The binder covers a patch of the bacterial endoribonuclease YoeB made up of the N-terminal strand, the helix that follows it, one side of a second helix and parts of the neighbouring sheet. This surface mixes exposed backbone, hydrophobic side chains and charged groups.

Target sequence: MKVQFASRGWEDYLAWQRDRQMLKRVNTLIEDIRRNGHQGIGKPEQLRGNWSGFWSRRIDQEHRLVYRIVDDTVQIAQCRYHYE

Starting antibody Fv: VH: QVQLQQSGPRLVRPSQTLSLTCAISGDSISSGFYWYSWIRQSPSRGLEWLGRTLVDIFPSNDYAVSVKSRITVNPDTSRNQFTLQLNSVTPEDTALYYCARESFYLTGLTLKFEDYWGQGTLVTVSS VL: QSALTQPASVSGSPGQSITISCTGTSSDIGGYDFINWYQQHPDKAPKVLLYEVSKRSSGVSSRFSGSKSGNTASLTISGLQAEDQADYHCSSYVIRGGWVFGGGTKLTVL

Predicted structure:
């Protein structure tokens, strides 16, 4: 399963390259999503409103990974801070 | 196969708005998380990334600081194309303009990069 | 001028190896590994050769290799061939700045 990034998702992912521990957490969630879809670790939650069709996983207390799965591709919308 | 075809005027007068169009064939502009970018090239500045847009449910436009106050990049999903508008042009904006589709993606945890470029449009800004 | 510094020109003979440098700062080349090299033949759009410092794009010959040290990235072309005559550009992705490019290097194969 391929993983693509939106502009914010890419900026967030690139920023994590300077924080090995956080990058490891983000990559662990990405691998879990690739294997398990919307059922797995990090308290998967389906989003609503302007985020309809997207899901979240907890990276930690402050940070969320926001994604969707389309045509066997994981699409990362953002992976730093909380969604609105 | 994905192809990008550019169109637009080749001569624009100072203080006017430069408008260019990039049409996509072989894929839908809305079918994935692809970045649709404008890049220009001039003898004095070389290659210069101007900005990009992504078609999704919230704005994801990013613009180079040097043009941020004058640039707009818009998708047009109904026509499978995207546009560049650069306001208040000067002769310094004379360049060969390219559109491109870019993708940053992971296969496993291995980062990959792909791009497709349009043919280029030489735009001259002069009176 | 350009955010990244490249030599304006480099030349070599068929069969030789050449290296093109690309120097930036700790904010781009020195700080992150998302560094691309592009080849551009006359009247053609650029084509990515290398990404992430040293990874070759699909179909790119192993004669093209890349590295970085400190704030300088390098493209090495071994076994020069006539078709390698082109312009070569480096780029680095900058957080909140997008892509920044070098000024380009004209490679002449003599």
């Amino acid at each position: 399963m391929k993983v693509q990034f939106a502009s914010r998702g890419w900026e967030d992912y690139l920023a994590w390259q300077r924080d090995r521990q956080m990058l490891k957490r983000v990559n662990t969630l990405i691998e879990d999503i690739r294997r398990n879809g919307h059922q797995g670790i990090g308290k998967p939650e389906q989003l609503r409103g302007n985020w309809s069709g997207f899901w979240s996983r907890r990276i930690d207390q402050e940070h969320r990974l926001v994604y969707r799965i389309v045509d066997d591709t994981v699409q990362i919308a953002q992976c730093r801070y909380h969604y609105e | 196969q994905v192809q990008l075809q550019q169109s637009g005027p080749r001569l624009v007068r100072p203080s006017q708005t430069l408008s260019l169009t990039c049409a996509i064939s072989g894929d839908s502009i809305s079918s994935g998380f692809y970045w649709y970018s404008w890049i220009r090239q001039s003898p004095s500045r070389g290659l210069e990334w101007l900005g990009r847009t992504l078609v999704d449910i919230f704005p994801s436009n990013d613009y180079a600081v040097s043009v941020k106050s004058r640039i707009t990049v818009n998708p047009d999903t109904s026509r499978n194309q995207f546009t560049l508008q650069l306001n208040s042009v000067t002769p310094e904006d004379t360049a060969l303009y390219y559109c491109a589709r870019e993708s940053f993606y992971l296969t496993g945890l291995t980062l990959k990069f792909e791009d497709y470029w349009g043919q280029g449009t030489l735009v001259t800004v002069s009176s | 001028q350009s955010a990244l510094t490249q030599p304006a020109s480099v030349s070599g003979s068929p069969g030789q190896s050449i290296t093109i440098s690309c120097t930036g700062t700790s904010s781009d080349i020195g700080g992150y590994d998302f560094i691309n090299w592009y080849q551009q033949h006359p009247d053609k759009a650029p084509k990515v050769l290398l990404y992430e410092v040293s990874k070759r794009s699909s179909g790119v010959s192993s004669r093209f290799s890349g590295s970085k040290s400190g704030n300088t990235a390098s493209l090495t072309i071994s076994g020069l061939q006539a078709e390698d005559q082109a312009d070569y550009h480096c780029s680095s992705y900058v957080i909140r700045g997008g892509w920044v490019f070098g000024g380009g290097t004209k490679l002449t194969v003599l």

All structures and changes in binding described here come from computation, not measurement. Numbering is sequential along each chain. Binder residues carry VH or VL, and residues without a chain label belong to the target.

## Round 1: VH 109 and VL 96

The predicted change in binding for VH p.Leu109Gly with VL p.Arg96Ser is a decrease. VH Leu109, in CDR-H3, rests against Asn27, whereas glycine makes no lasting contact. In CDR-L3, serine keeps the backbone hydrogen bond to Glu11. Lost packing or a floppier loop could be responsible, but the swaps are not separated, and neither is kept.

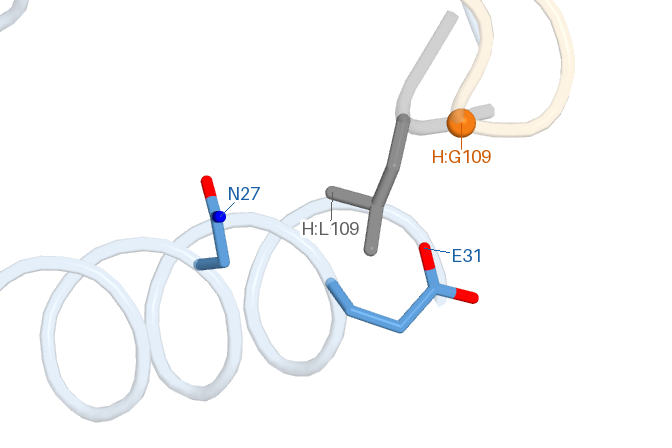
VH p.Leu109Gly near Asn27 and Glu31, with the old side chain gray, the new residue orange and target residues blue. Only one of the repeated predictions is pictured each time, with dashes for its possible hydrogen bonds; some don't hold up in repeat predictions, and the text doesn't count them.

## Round 2: VL 31

VL p.Gly31Arg is predicted neither to help nor to hurt binding appreciably. This CDR-L1 glycine hydrogen-bonds through its backbone to Arg18; arginine gives up that bond and brings two positive charges together. The contacts do not explain why this costs so little. The baseline stands.

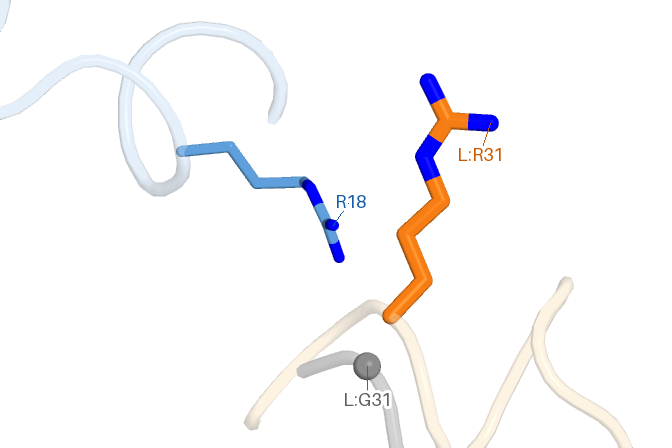
VL p.Gly31Arg beside target Arg18.

## Round 3: VH 33 and VL 96

With VH p.Phe33His and VL p.Arg96Gly, the binder's modelled hold is weaker. VH Phe33, in CDR-H1, lies across Gln4, Phe5, Ala6, Arg68 and Gln75. The smaller, more polar histidine reaches only the two glutamines and loses the backbone hydrogen bond to Gln4. VL Gly96 still bonds to Glu11, though it may loosen its loop. Either swap could contribute, and both are dropped.

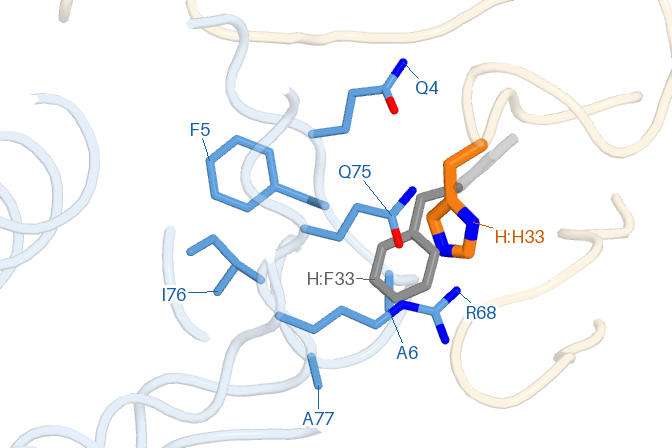
VH p.Phe33His among Gln4, Phe5, Ala6, Arg68 and Gln75.

## Round 4: VL 33

The computed outcome of VL p.Asp33Ser is improved engagement. The CDR-L1 aspartate only grazes Gln17, and serine only grazes Leu14 and Gln17, so the benefit is probably indirect. Elsewhere, VH Phe104 gains a backbone-to-backbone hydrogen bond with Phe5, VH Leu106 meets Tyr13 and VL Ile95 meets Glu11, while some packing on Trp51, Arg18 and Leu14 disappears. The serine enters the baseline.

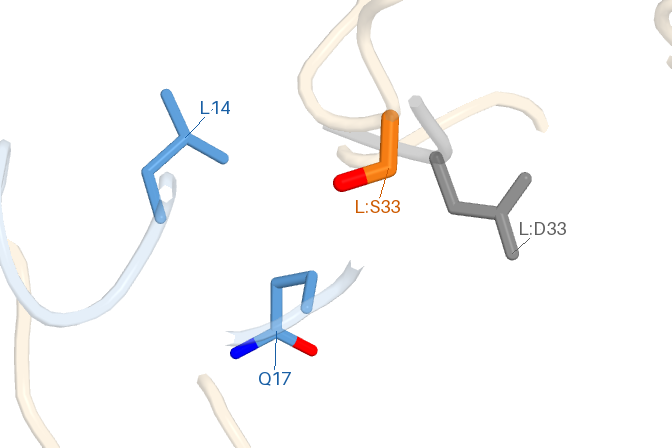
VL p.Asp33Ser near Leu14 and Gln17.

## Round 5: VL 31 and VL 96

For VL p.Gly31Glu with VL p.Arg96Tyr, predicted binding decreases. Despite its opposite charge, the glutamate only brushes Arg18, and the backbone bond there is lost. Tyrosine retains the backbone bond to Glu11, but neighbouring VL Ile95 no longer touches that residue. A new salt bridge from VH Asp56 to Arg68 apparently does not compensate, and the pair is discarded.

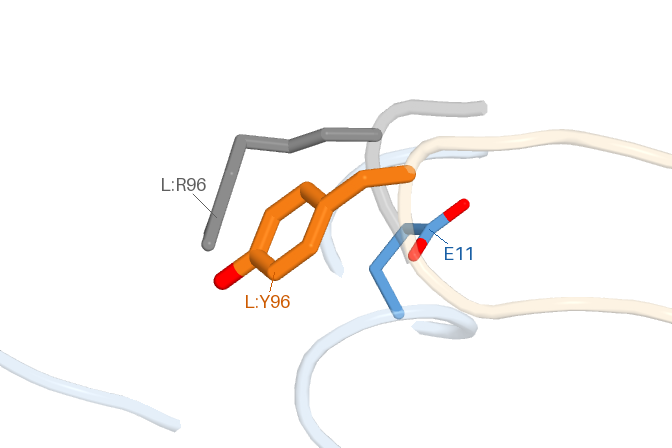
VL p.Arg96Tyr beside target Glu11.

## Round 6: VH 108

VH p.Gly108Tyr is predicted to hurt binding badly. The CDR-H3 glycine sits just within reach of Glu31 and Arg34. Tyrosine packs against Arg34, but VH Arg52 and VH Asp62 lose hydrogen bonds to Ser7, and VH Leu106 leaves Tyr13. Making room for a side chain here may displace the binder. Glycine stays.

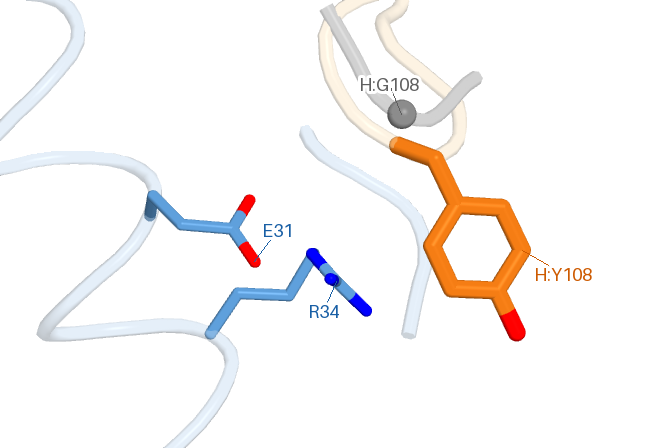
VH p.Gly108Tyr near Glu31 and Arg34.

## Round 7: VH 56, VH 111 and VL 34

In the variant carrying VH p.Asp56Val, VH p.Leu111Met and VL p.Phe34Leu, the modelled hold is far weaker. Valine removes a negative charge near Arg68. The other two positions still touch Trp10, and VL Leu34 adds Leu14, so the contacts do not explain a loss this large. Flexible methionine and nonaromatic leucine may fit the indole less well. All three swaps are dropped.

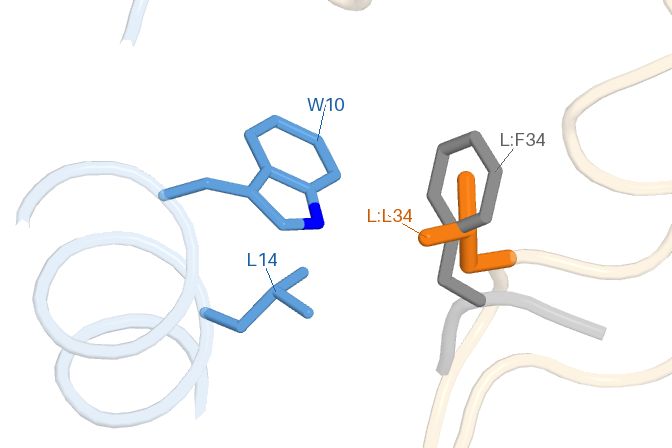
VL p.Phe34Leu beside Trp10 and Leu14.

## Round 8: VL 31

The computed outcome of VL p.Gly31Glu alone is essentially unchanged engagement. Its backbone bonds to Arg18 just as glycine's does, with no added salt bridge. This suggests that the loss in round 5 comes from VL p.Arg96Tyr or from the combination. The baseline keeps glycine.

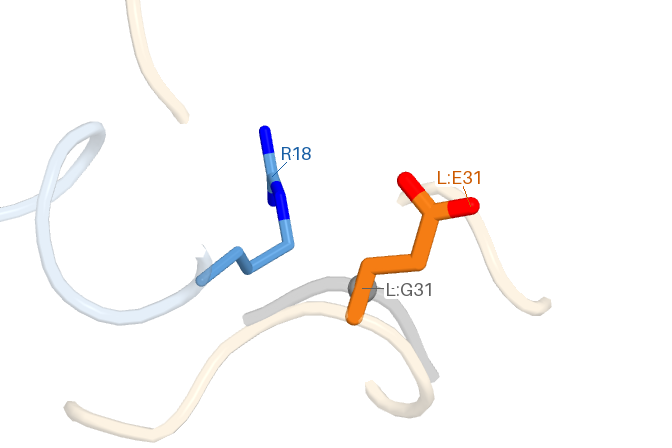
VL p.Gly31Glu beside target Arg18.

## Round 9: VH 35

For VH p.Trp35Tyr, predicted binding falls. The CDR-H1 tryptophan hydrogen-bonds to the Phe5 backbone and covers Ala6, Ser7 and Trp10. Tyrosine keeps only Ser7, and the bonds from VH Arg52 to Ser7 and VH Phe104 to Phe5 also go. Its hydroxyl may hold the ring away from Trp10. The swap is not kept.

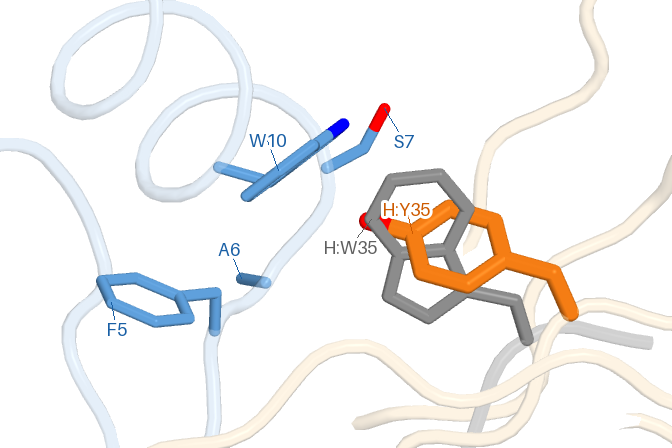
VH p.Trp35Tyr among Phe5, Ala6, Ser7 and Trp10.

## Round 10: VH 35, VH 54 and VL 31

Together, VH p.Trp35Phe, VH p.Leu54Glu and VL p.Gly31Tyr are predicted to help binding. Phenylalanine cannot donate the hydrogen bond to Phe5, but it still covers Ala6, Ser7 and Trp10. In CDR-H2, glutamate trades leucine's contact with Ala6 for packing against Ser7 and a hydrogen bond to its backbone, plausibly favorable for an acid at the start of a helix. VL Tyr31 lies against Arg18 in place of the backbone bond. All three join the baseline, with their separate contributions unknown.

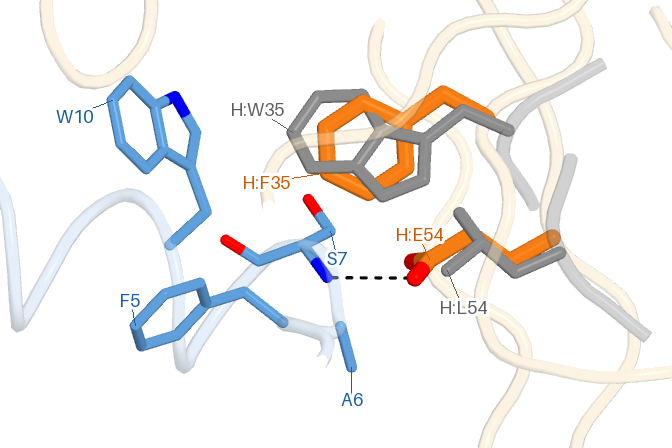
VH p.Trp35Phe and VH p.Leu54Glu among Phe5, Ala6, Ser7 and Trp10.

## Round 11: VH 33 and VH 57

With VH p.Phe33Val and VH p.Ile57Phe, the modelled hold is stronger. Valine covers less surface but preserves the backbone bond to Gln4 and packing against Gln4, Ala6 and Gln75. Where the CDR-H2 isoleucine meets only Phe54, the new ring spans Ala6, Phe54, Arg68, Gln75 and Ala77. An aromatic ring may reach this patch better from CDR-H2, although neither swap is tested alone. Both carry forward.

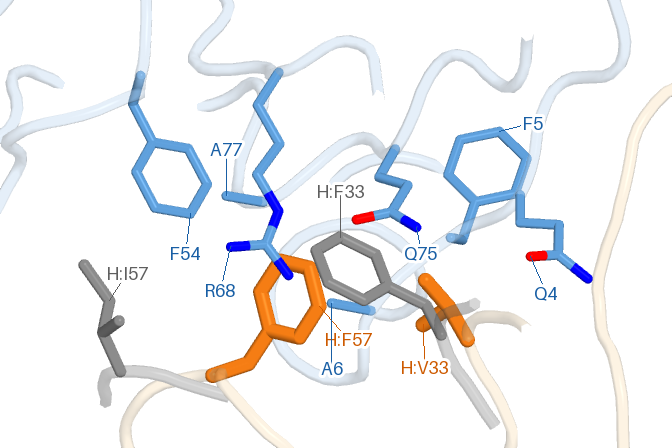
VH p.Phe33Val and VH p.Ile57Phe near Gln4, Ala6, Phe54, Arg68, Gln75 and Ala77.

## Round 12: VH 104

The computed outcome of VH p.Phe104Leu is a loss of engagement. In CDR-H3, leucine maintains both the backbone bond with Phe5 and the contact with Trp10, so no missing contact explains the result. A flat ring may simply match the indole better. The baseline retains phenylalanine.

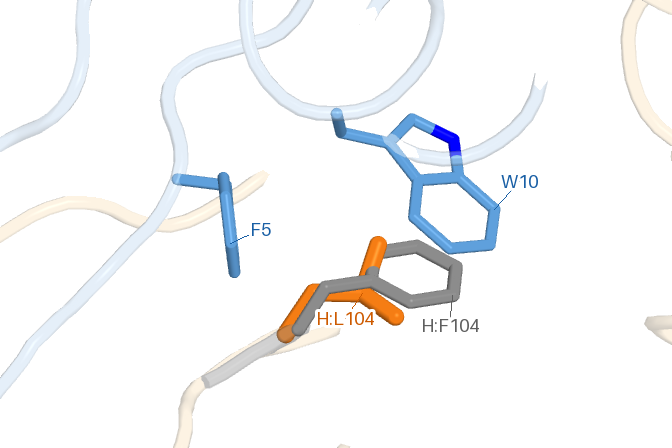
VH p.Phe104Leu beside Phe5 and Trp10.

## Round 13: VL 32

For VL p.Tyr32Phe, the predicted change in binding is negligible. Either ring at this CDR-L1 position rests on Leu14, suggesting that the hydroxyl contributes little. The baseline is unchanged.

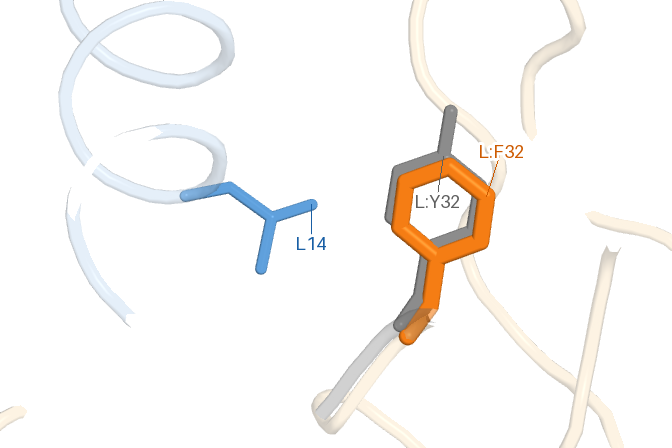
VL p.Tyr32Phe beside target Leu14.

## Round 14: VH 108

VH p.Gly108Gln is expected to hurt binding severely. Glycine lightly touches Arg34, but the glutamine cannot be placed reliably, so its contacts are uncertain. Taken with round 6, this suggests that the loop needs glycine's small size or backbone freedom. The swap is dropped.

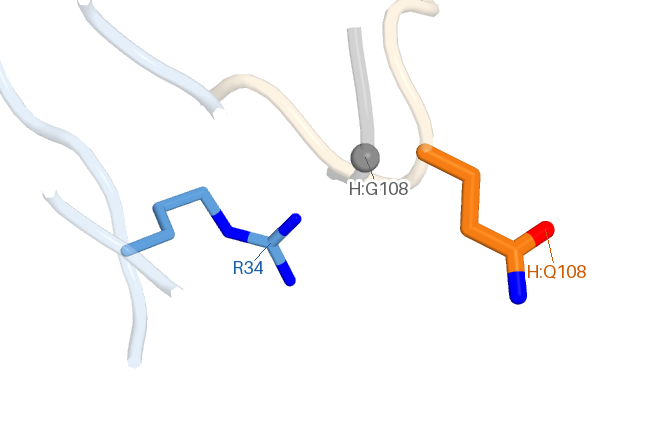
VH p.Gly108Gln near target Arg34.

## Round 15: VH 35 and VL 93

In the variant with VH p.Phe35Tyr and VL p.Tyr93Ile, the modelled hold is much weaker. VH Tyr35 hydrogen-bonds to the backbone of Phe5, Ala6 and Ser7 but, as in round 9, leaves Trp10. In CDR-L3, isoleucine keeps Trp10 while losing tyrosine's hydrogen bond to Glu11 and its packing against Glu11 and Leu14. Both swaps plausibly loosen the fit around the helix, and neither is kept.

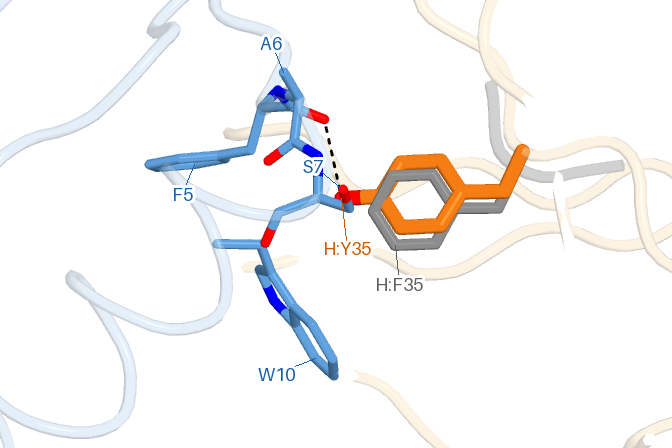
VH p.Phe35Tyr among Phe5, Ala6, Ser7 and Trp10.

## Round 16: VH 34 and VL 95

The computed outcome of VH p.Tyr34Gln with VL p.Ile95His is a large loss of engagement. VL Ile95 lies along Glu11, Leu14 and Ala15, whereas the more polar histidine finds no stable contact. VH position 34 only skims Gln4 before and after, though its ring could support CDR-H1 internally. The loss cannot be assigned to one swap, and both are discarded.

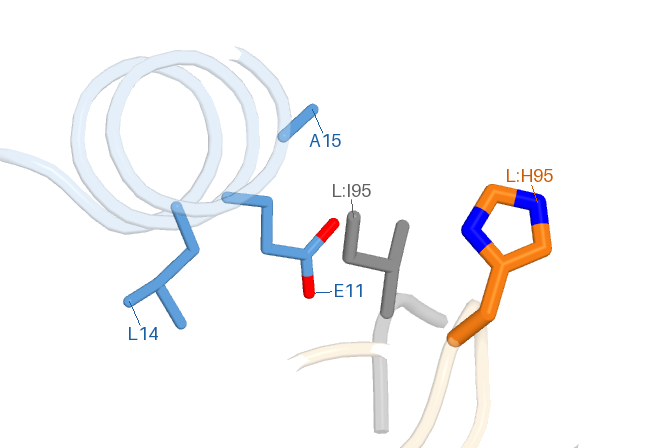
VL p.Ile95His near Glu11, Leu14 and Ala15.

## The resulting design

The best design is the round 11 baseline, predicted to bind far better than the start. It carries VH p.Phe33Val, VH p.Trp35Phe, VH p.Leu54Glu, VH p.Ile57Phe, VL p.Gly31Tyr and VL p.Asp33Ser.

Final sequence: VH: QVQLQQSGPRLVRPSQTLSLTCAISGDSISSGVYFYSWIRQSPSRGLEWLGRTEVDFFPSNDYAVSVKSRITVNPDTSRNQFTLQLNSVTPEDTALYYCARESFYLTGLTLKFEDYWGQGTLVTVSS VL: QSALTQPASVSGSPGQSITISCTGTSSDIGYYSFINWYQQHPDKAPKVLLYEVSKRSSGVSSRFSGSKSGNTASLTISGLQAEDQADYHCSSYVIRGGWVFGGGTKLTVL

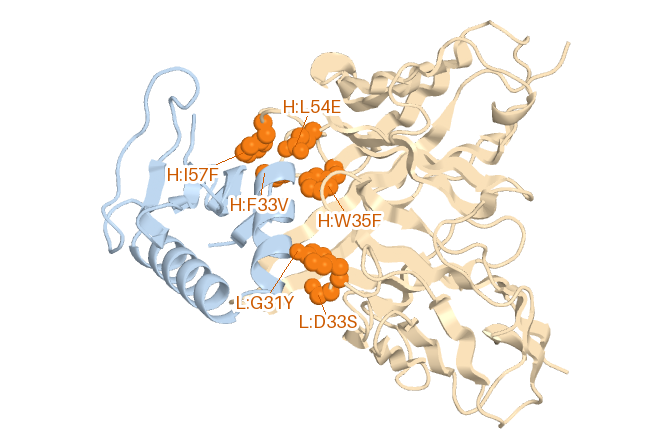
The final complex, with the target pale blue, the binder pale orange and side chains that differ from the start as orange spheres.

## What this surface favors

The final interface is modelled with confidence, and the predictions favor a hydrophobic, largely aromatic enclosure of Trp10 by VH Phe35, VH Phe104, VH Leu111, VL Phe34 and VL Tyr93. The target's first strand takes backbone hydrogen bonds from VH Val33, VH Phe104 and VH Leu106. Along the helix, Glu11 pairs with VH Arg52 and VL Tyr93, while aliphatic VL Ile95 covers Leu14 and Ala15.

The predictions also favor serine over aspartate at VL 33 and, as parts of combined swaps, an acid at VH 54 beside Ser7 and a ring at VH 57 with valine at VH 33. VL 31 tolerates varied side chains, and VL 32 can spare its hydroxyl.

They argue against bulk in place of VH Gly108, tyrosine at VH 35 and leucine at VH 104. Replacing VL Tyr93, VL Ile95 or VL Arg96 also looks risky, though that evidence comes only from paired swaps.